User: A loop tryptophan beside a largely hydrophobic helix face marks this site on Fusobacterium D-3-phosphoglycerate dehydrogenase.

The target sequence is: MANYSTNSVSQLTMTLLLNELTRAERLSQEVKQNKWEEISNKMDRYYHVDTEGKVLGILGHGNIGKRVEQYAKSFGMEVMIAKIPGREYTDNLENRFELDEVLEKCDIFSIHAPLTDLTRDLINLDRMKKMKKSAIILNLGRGPIINEDDLYYALKNNIIASAATDVMTSEPPKSDCKLLELDNFTVTPHLAWKSLKSVERLFAAIENNLNLFLENKLVGLESK

The starting 89-residue minibinder is: SYELRRLARIFLRIHEIVEEMAEVETRREYEELKEELRRAFAEWKRARRELMKVILKVPNKEFREKMEMFPEVRRETVRAMRRAARKWW

Predicted structure:
């Protein structure tokens, strides 16, 4: 099945991943606040975190997860694919592991799974506590896959290092959402799907289906 | 947005026409529906052009909801196209 947002969502995933490792957006804003010398001259100098040799855990291995895996490997990362507990897998994918094993070993954990009864609140405090203190969580699936109260607690208490998400349980977040107060929480407003090219591709695919059908052509009549 | 809702409405109508094409019993009914489909498709193309003119003004939540609906309806429409093809082609 085709996913017309695969490119735009996987692109934003890598954007958030690299920004969490480099803090490029935050550093740019600080320079605009006249903090160039403060940043560059601080005794505790900022150092980028390299992608090379890092382990990326992926929850959800559909079109987006596969594209993110491809990109991460191009950046020199190792990839572990997490099982969704309670779900059966018929493939023999060598880099698919139990969720808790992935969480323990990964440096970055990226969510691209759909919201189901198996994935709701799946990433909770007990699971966050299994992760490295330096770990980063990315969510580009659905907000309720992460328990957000638990995420607040984990980020506030440095159980994990940071999180970046394009999705929230409430969209927009409630005015009293404490996650928005945290310096180690990044959020974009559910725009990963939103590129003009993705929209154009979807409409072109619909028009192609109609053209083929009206011409009595079965070859290429797909909903991909 | 008026333009997005119009486009969605036309697409749902297209789906309905294709479902009917798979269910009718005579070639005459099928061909009449096929002409209706051509007209609905022309309306779709016009509505799509009008939407693209204002795409940047469409509220994000509304747009996301419709963009989630379009692939679902497309999938069901293609399934119906295949049923109609098996019956009439």
């Amino acid at each position: 099945m085709a996913n017309y947002s695969t490119n735009s969502v996987s692109q934003l995933t890598m954007t958030l991943l690299l920004n969490e490792l480099t803090r490029a957006e935050r550093l740019s804003q600080e320079v605009k606040q006249n903090k160039w010398e403060e940043i560059s001259n601080k005794m505790d100098r900022y150092y980028h975190v390299d992608t090379e040799g890092k382990v990326l855990g992926i929850l959800g291995h559909g079109n987006i997860g596969k594209r993110v895996e491809q990109y991460a490997k191009s950046f020199g990362m190792e990839v572990m694919i997490a099982k969704i507990p309670g779900r059966e897998y018929t493939d023999n994918l060598e880099n698919r592991f139990e969720l808790d094993e992935v969480l323990e070993k990964c440096d970055i954990f990226s969510i691209h799974a759909p919201l189901t009864d198996l994935t709701r609140d799946l990433i909770n405090l007990d699971r966050m506590k299994k992760m490295k203190k330096s770990a980063i969580i990315l969510n580009l699936g659905r907000g309720p896959i992460i328990n957000e109260d638990d995420l607040y607690y984990a980020l506030k208490n440095n159980i994990i290092a940071s999180a970046a998400t394009d999705v929230m349980t409430s969209e927009p977040p409630k005015s009293d959402c404490k996650l928005l107060e945290l310096d180690n929480f990044t959020v974009t407003p559910h725009l990963a799907w939103k590129s003009l090219k993705s929209v154009e591709r979807l409409f072109a695919a619909i028009e192609n289906n109609l053209n083929l059908f009206l011409e009595n052509k079965l070859v290429g009549l797909e909903s991909k | 947005s008026y333009e997005l809702r119009r486009l969605a409405r036309i697409f749902l109508r297209i789906h309905e026409i294709v479902e009917e094409m798979a269910e009718v019993e005579t070639r005459r009914e099928y061909e009449e529906l096929k002409e209706e489909l051509r007209r609905a498709f022309a309306e779709w193309k016009r509505a799509r052009r009008e939407l693209m003119k204002v795409i940047l003004k469409v509220p994000n939540k509304e747009f996301r909801e419709k963009m989630e609906m379009f692939p679902e309806v497309r999938r069901e429409t293609v399934r119906a196209m295949r049923r109609a093809a098996r019956k009439w082609w």

Model: All structures here are modelled, and their binding effects are computed rather than measured. Each variant makes replacements in the parent, the best binder so far, and is compared with it.

User: Do A84V and W89F render the binder less effective?

Model: No, it is predicted to be equally effective, so the parent stays. In helix 3, V84 meets target F213 as alanine does. The terminal F89 keeps that aromatic neighbor but loses target L218 and, lacking tryptophan's ring NH, the hydrogen bond to N216.

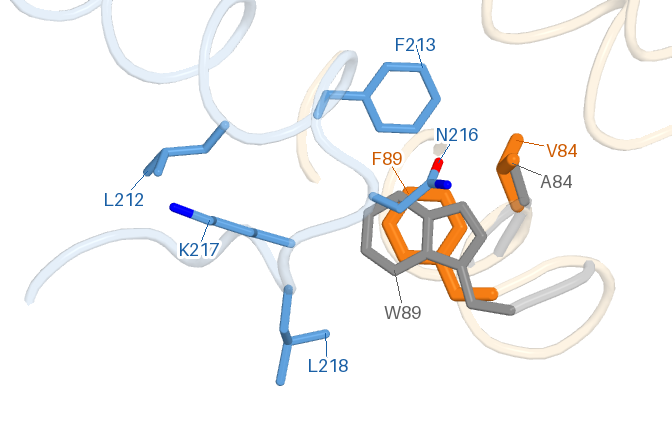
W89F and A84V near target F213, N216 and L218, with old side chains gray, new ones orange and target residues blue. Only one of the repeated predictions is pictured each time, with dashes for its possible hydrogen bonds; the text goes by what most predictions agree on, which may be fewer bonds.

User: Could L37F with I55M boost binding?

Model: No, predicted binding stays level, and neither is kept. In helix 2, the larger F37 adds target L210 to its contacts with F213 and L214. M55 only grazes target L196 and V199, whereas isoleucine rests against L196. Gain and loss may cancel.

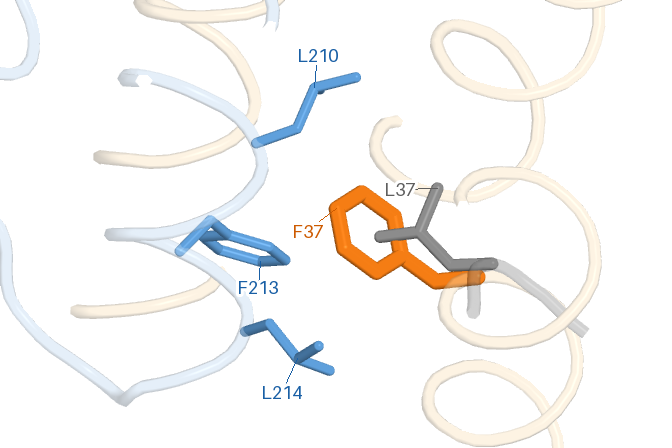
L37F beside target L210, F213 and L214.

User: Does the W44F, R74N variant bind less well than the parent?

Model: No, just as well in the model, and the parent stands. F44 in helix 2 loses target F203 and the hydrogen bond to E207. The shorter N74 in helix 3 keeps target I206 but gives up hydrogen bonds to N209 and the backbone of E222 and K224, suggesting these bonds are dispensable.

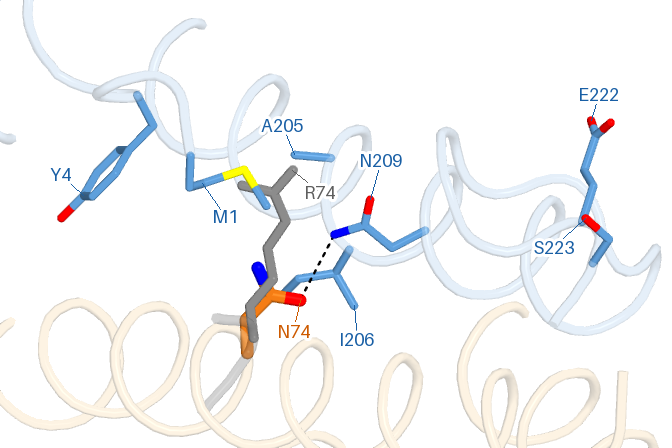
R74N among target I206, N209, E222 and S223.

User: Is the R74H, A84L variant better, worse or the same?

Model: The same, by prediction, so neither carries forward. H74 retains target I206 and the N209 hydrogen bond, exchanging arginine's contacts with the target's tail for M1. L84 still meets only target F213, so its added bulk finds no new partner.

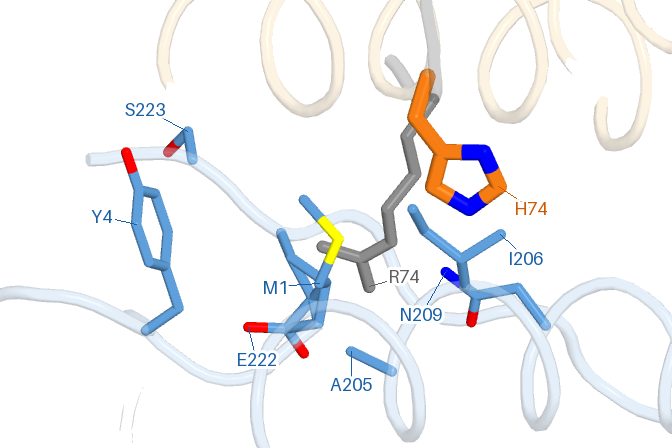
R74H with target M1, I206 and N209.

User: Do V18E and R64K make the binder stick better?

Model: No, predicted binding is far worse, and both are dropped. In the parent, V18 in helix 1 touches target F213, while R64 in helix 3 forms a salt bridge with target E171 and lies against H190 and W193. The variant cannot be placed reliably, so its contacts are unknown. A charge beside the phenyl ring or the loss of arginine's flat guanidinium could be responsible.

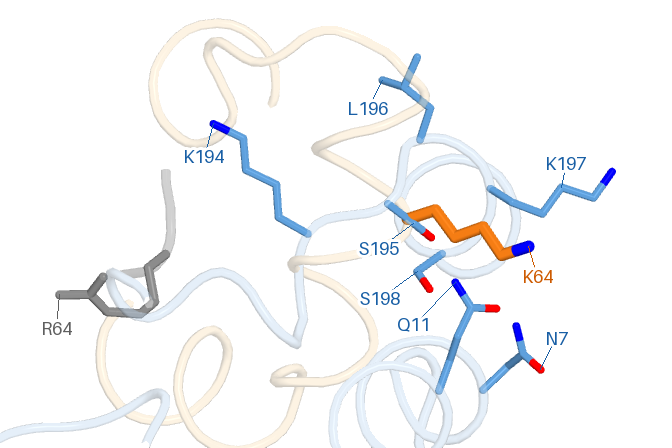
R64K, with the variant overlaid on the parent's pose, near target K194, S195 and L196.

User: Which direction does affinity move with P71A and R74M?

Model: Upward, in the prediction, making this the new parent. In helix 3, position 71 shifts from target L202 to Y4. M74 gives up arginine's hydrogen bonds, keeps target I206 and S223, and adds Y4 and A205. Methionine may suit this nonpolar patch, and removing proline may steady the helix, but their effects cannot be separated.

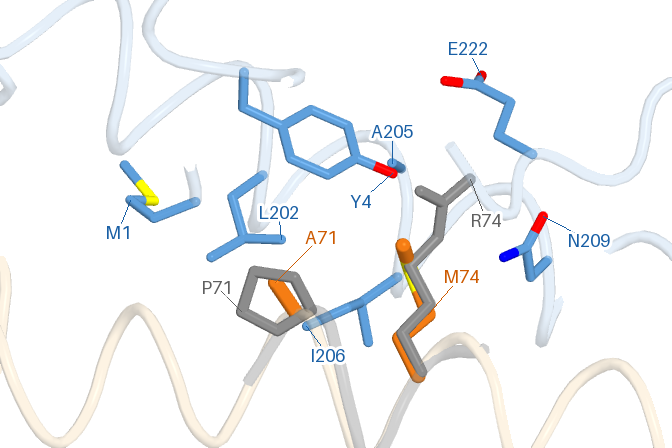
R74M and P71A near target Y4, L202, A205 and I206.

User: Do R48Q and F70E make the binder less effective?

Model: Yes, it is predicted to be less effective, so the parent stays. Neutral Q48 in helix 2 keeps target F203 but loses the salt bridge to E207, which binder W44 also releases. In helix 3, F70's contact with target F203 gives way to a glutamate that just brushes L202. Losing either charge pairing or hydrophobic cover could hurt.

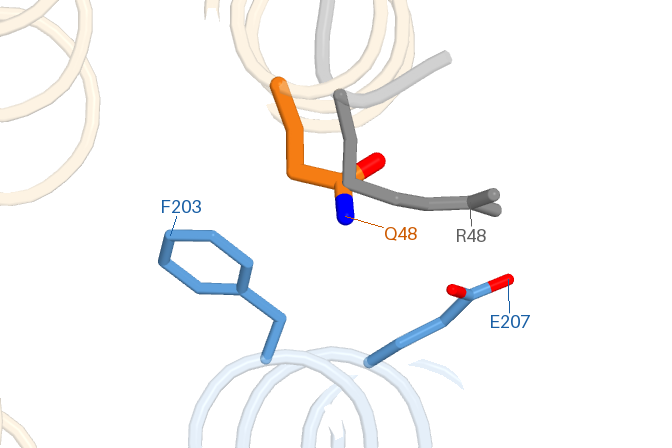
R48Q beside target F203 and E207.

User: Could N60S with F63L strengthen binding?

Model: Yes, it is expected to boost binding, and both carry forward. In helix 3, S60 trades asparagine's contact with target L191 for packing and a hydrogen bond with K194. The smaller L63 keeps target W193 but leaves V199. The pair may fit this loop better, though neither is tested alone.

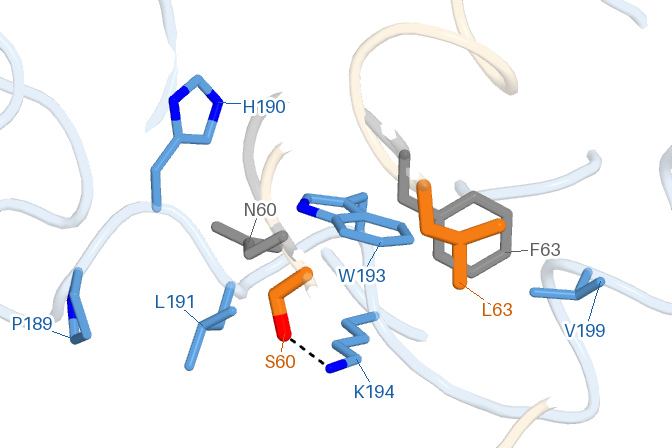
N60S and F63L near target L191, W193, K194 and V199.

User: Does the S60T, M81L variant bind less well than the parent?

Model: No, it is modelled as binding just as well, and the parent remains. T60 preserves a hydroxyl and the hydrogen bond to target K194. L81 in helix 3 covers target N209, L210 and F213 as methionine does, so the chemistry changes little.

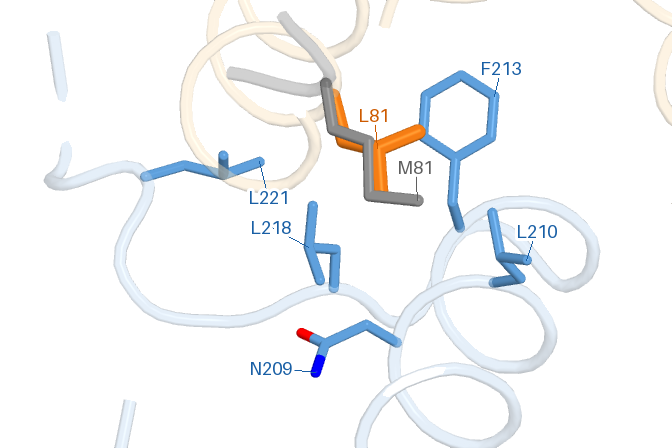
M81L with target N209, L210 and F213.

User: Is the I14T, A71V variant better, worse or the same?

Model: The same, as computed, so neither is kept. In helix 1, the smaller, polar T14 nearly loses isoleucine's contact with target L210. V71 reaches target M1 and L202 as well as Y4, perhaps compensating.

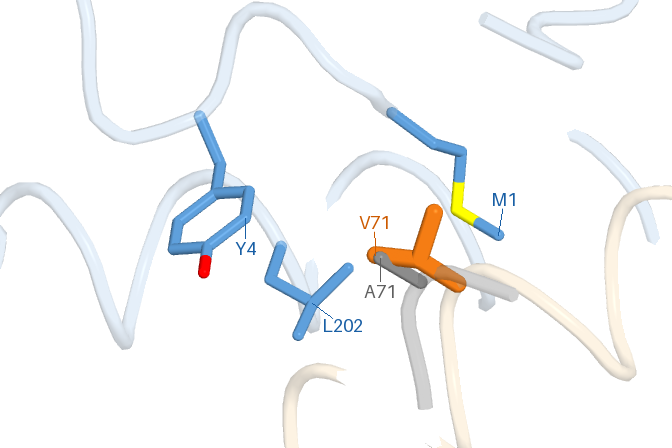
A71V near target M1, Y4 and L202.

User: Do F11M and R64W help the binder stick?

Model: No, they make predicted binding far worse and are discarded. M11 in helix 1 keeps phenylalanine's contact with target I206. W64 retains target W193 but loses H190, and binder E68 loses its salt bridge to target R142. The bulky, neutral ring may disturb this polar region.

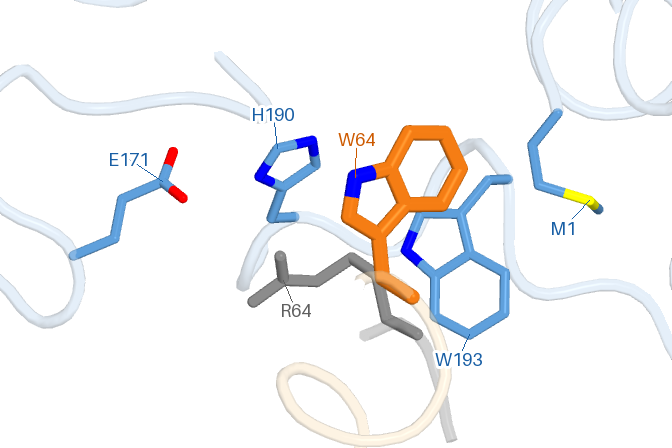
R64W beside target E171, H190 and W193.

User: Which way does affinity move with R75E and V78L?

Model: Nowhere; predicted affinity stays put, and so does the parent. In helix 3, E75 swaps arginine's contact with target S223 for M1. The longer L78 meets target N209 and L218 where valine meets L221 and S223. Both change partners with no apparent net benefit.

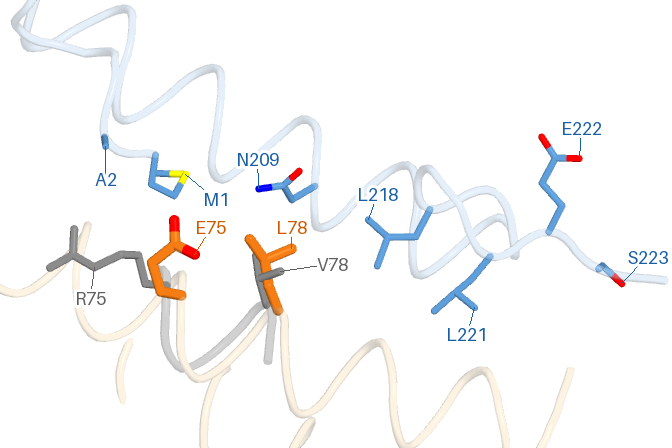
V78L and R75E near target M1, N209, L218, L221 and S223.

User: Do M21A and W44Y render the binder less effective?

Model: No, it is predicted to be more effective, and this becomes the parent. A21 in helix 1 loses methionine's contact with target F213, while binder K34 gains packing there and a hydrogen bond to its backbone. Y44 stays against target I206 and E207 but loses F203 and the E207 hydrogen bond. Alanine may make room for K34, but the contacts do not clearly explain the gain.

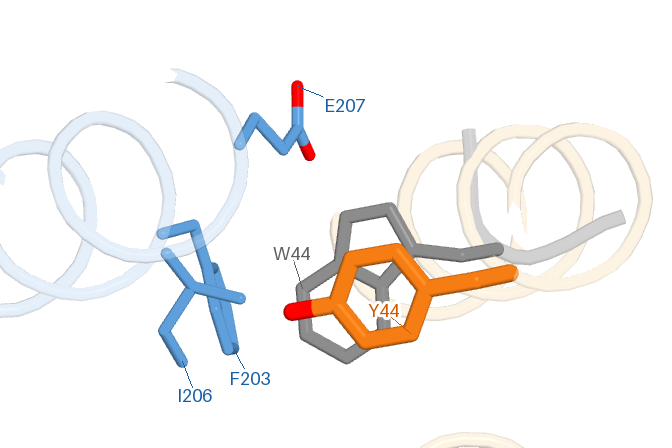
W44Y beside target F203, I206 and E207.

User: Could R64G with R75N boost binding?

Model: No, the pair is expected to reduce binding, and neither is kept. Without a side chain, G64 loses the salt bridge to target E171 and the contact with H190, and scarcely reaches W193. Where R75 skims target S223, N75 hydrogen bonds to the backbone of target M1 and K224, apparently too little to compensate.

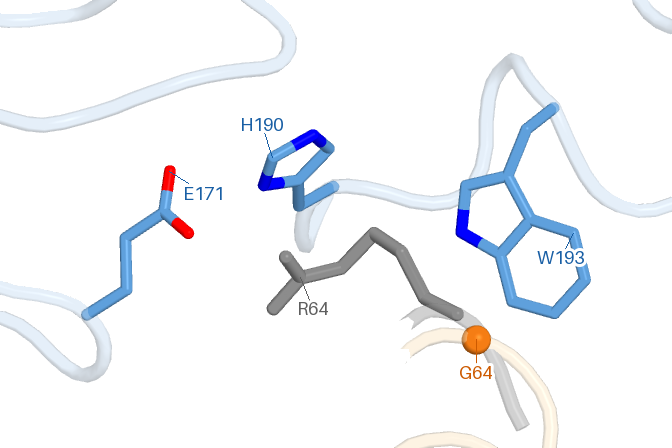
R64G near target E171, H190 and W193.

User: Does the L37W, R64E variant bind less well than the parent?

Model: Yes, far less well in the model, so both are dropped. W37 adds target L210, as phenylalanine does, though binder F41 loses target L214. E64 keeps target W193 but loses H190 and the E171 salt bridge. Repulsion between the two glutamates is a plausible cause.

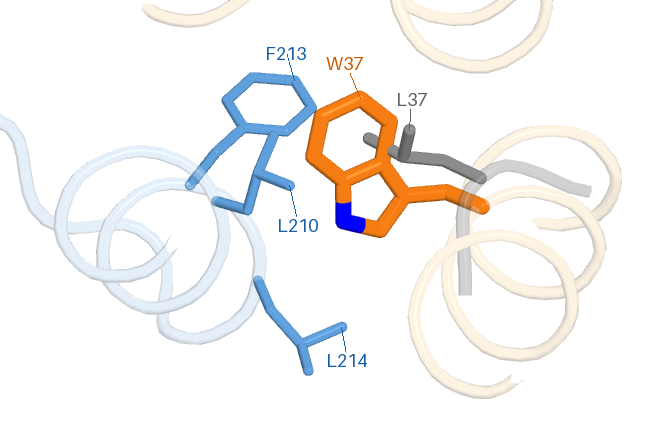
L37W with target L210, F213 and L214.

User: Which design is best overall?

Model: The one carrying M21A, W44Y, N60S, F63L, P71A and R74M, which is predicted to bind far better than the start, with a confidently modelled interface.

Its sequence is: SYELRRLARIFLRIHEIVEEAAEVETRREYEELKEELRRAFAEYKRARRELMKVILKVPSKELREKMEMFAEVMRETVRAMRRAARKWW

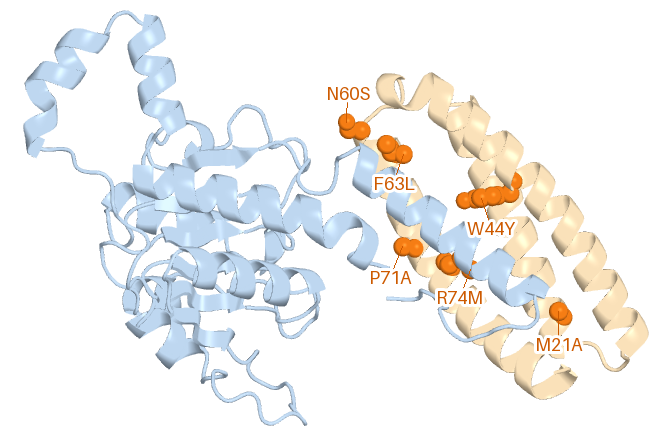
The final complex, with the target pale blue, the binder pale orange and side chains that differ from the start as orange spheres.

User: What does this target want from a binder?

Model: The predictions favor hydrophobic cover along the target's F203, I206, L210, F213 and L214, supplied by binder residues including F11, L37, F41, F70 and M81. They also favor binder R64 against target E171, H190 and W193. Variants with lysine, tryptophan, glycine or glutamate there all fare worse, although each carries a second replacement.

On the binder, the favored pairs are a small A71 with a nonpolar M74, a hydroxyl-bearing S60 with an aliphatic L63, and a small A21 with an aromatic Y44. Extra bulk at 37, 78 or 84 shows no benefit in the pairings tried. Besides keeping R64, the predictions argue, again from paired replacements, against glutamate at the hydrophobic positions 18 and 70, and against removing binder R48's positive charge beside target E207.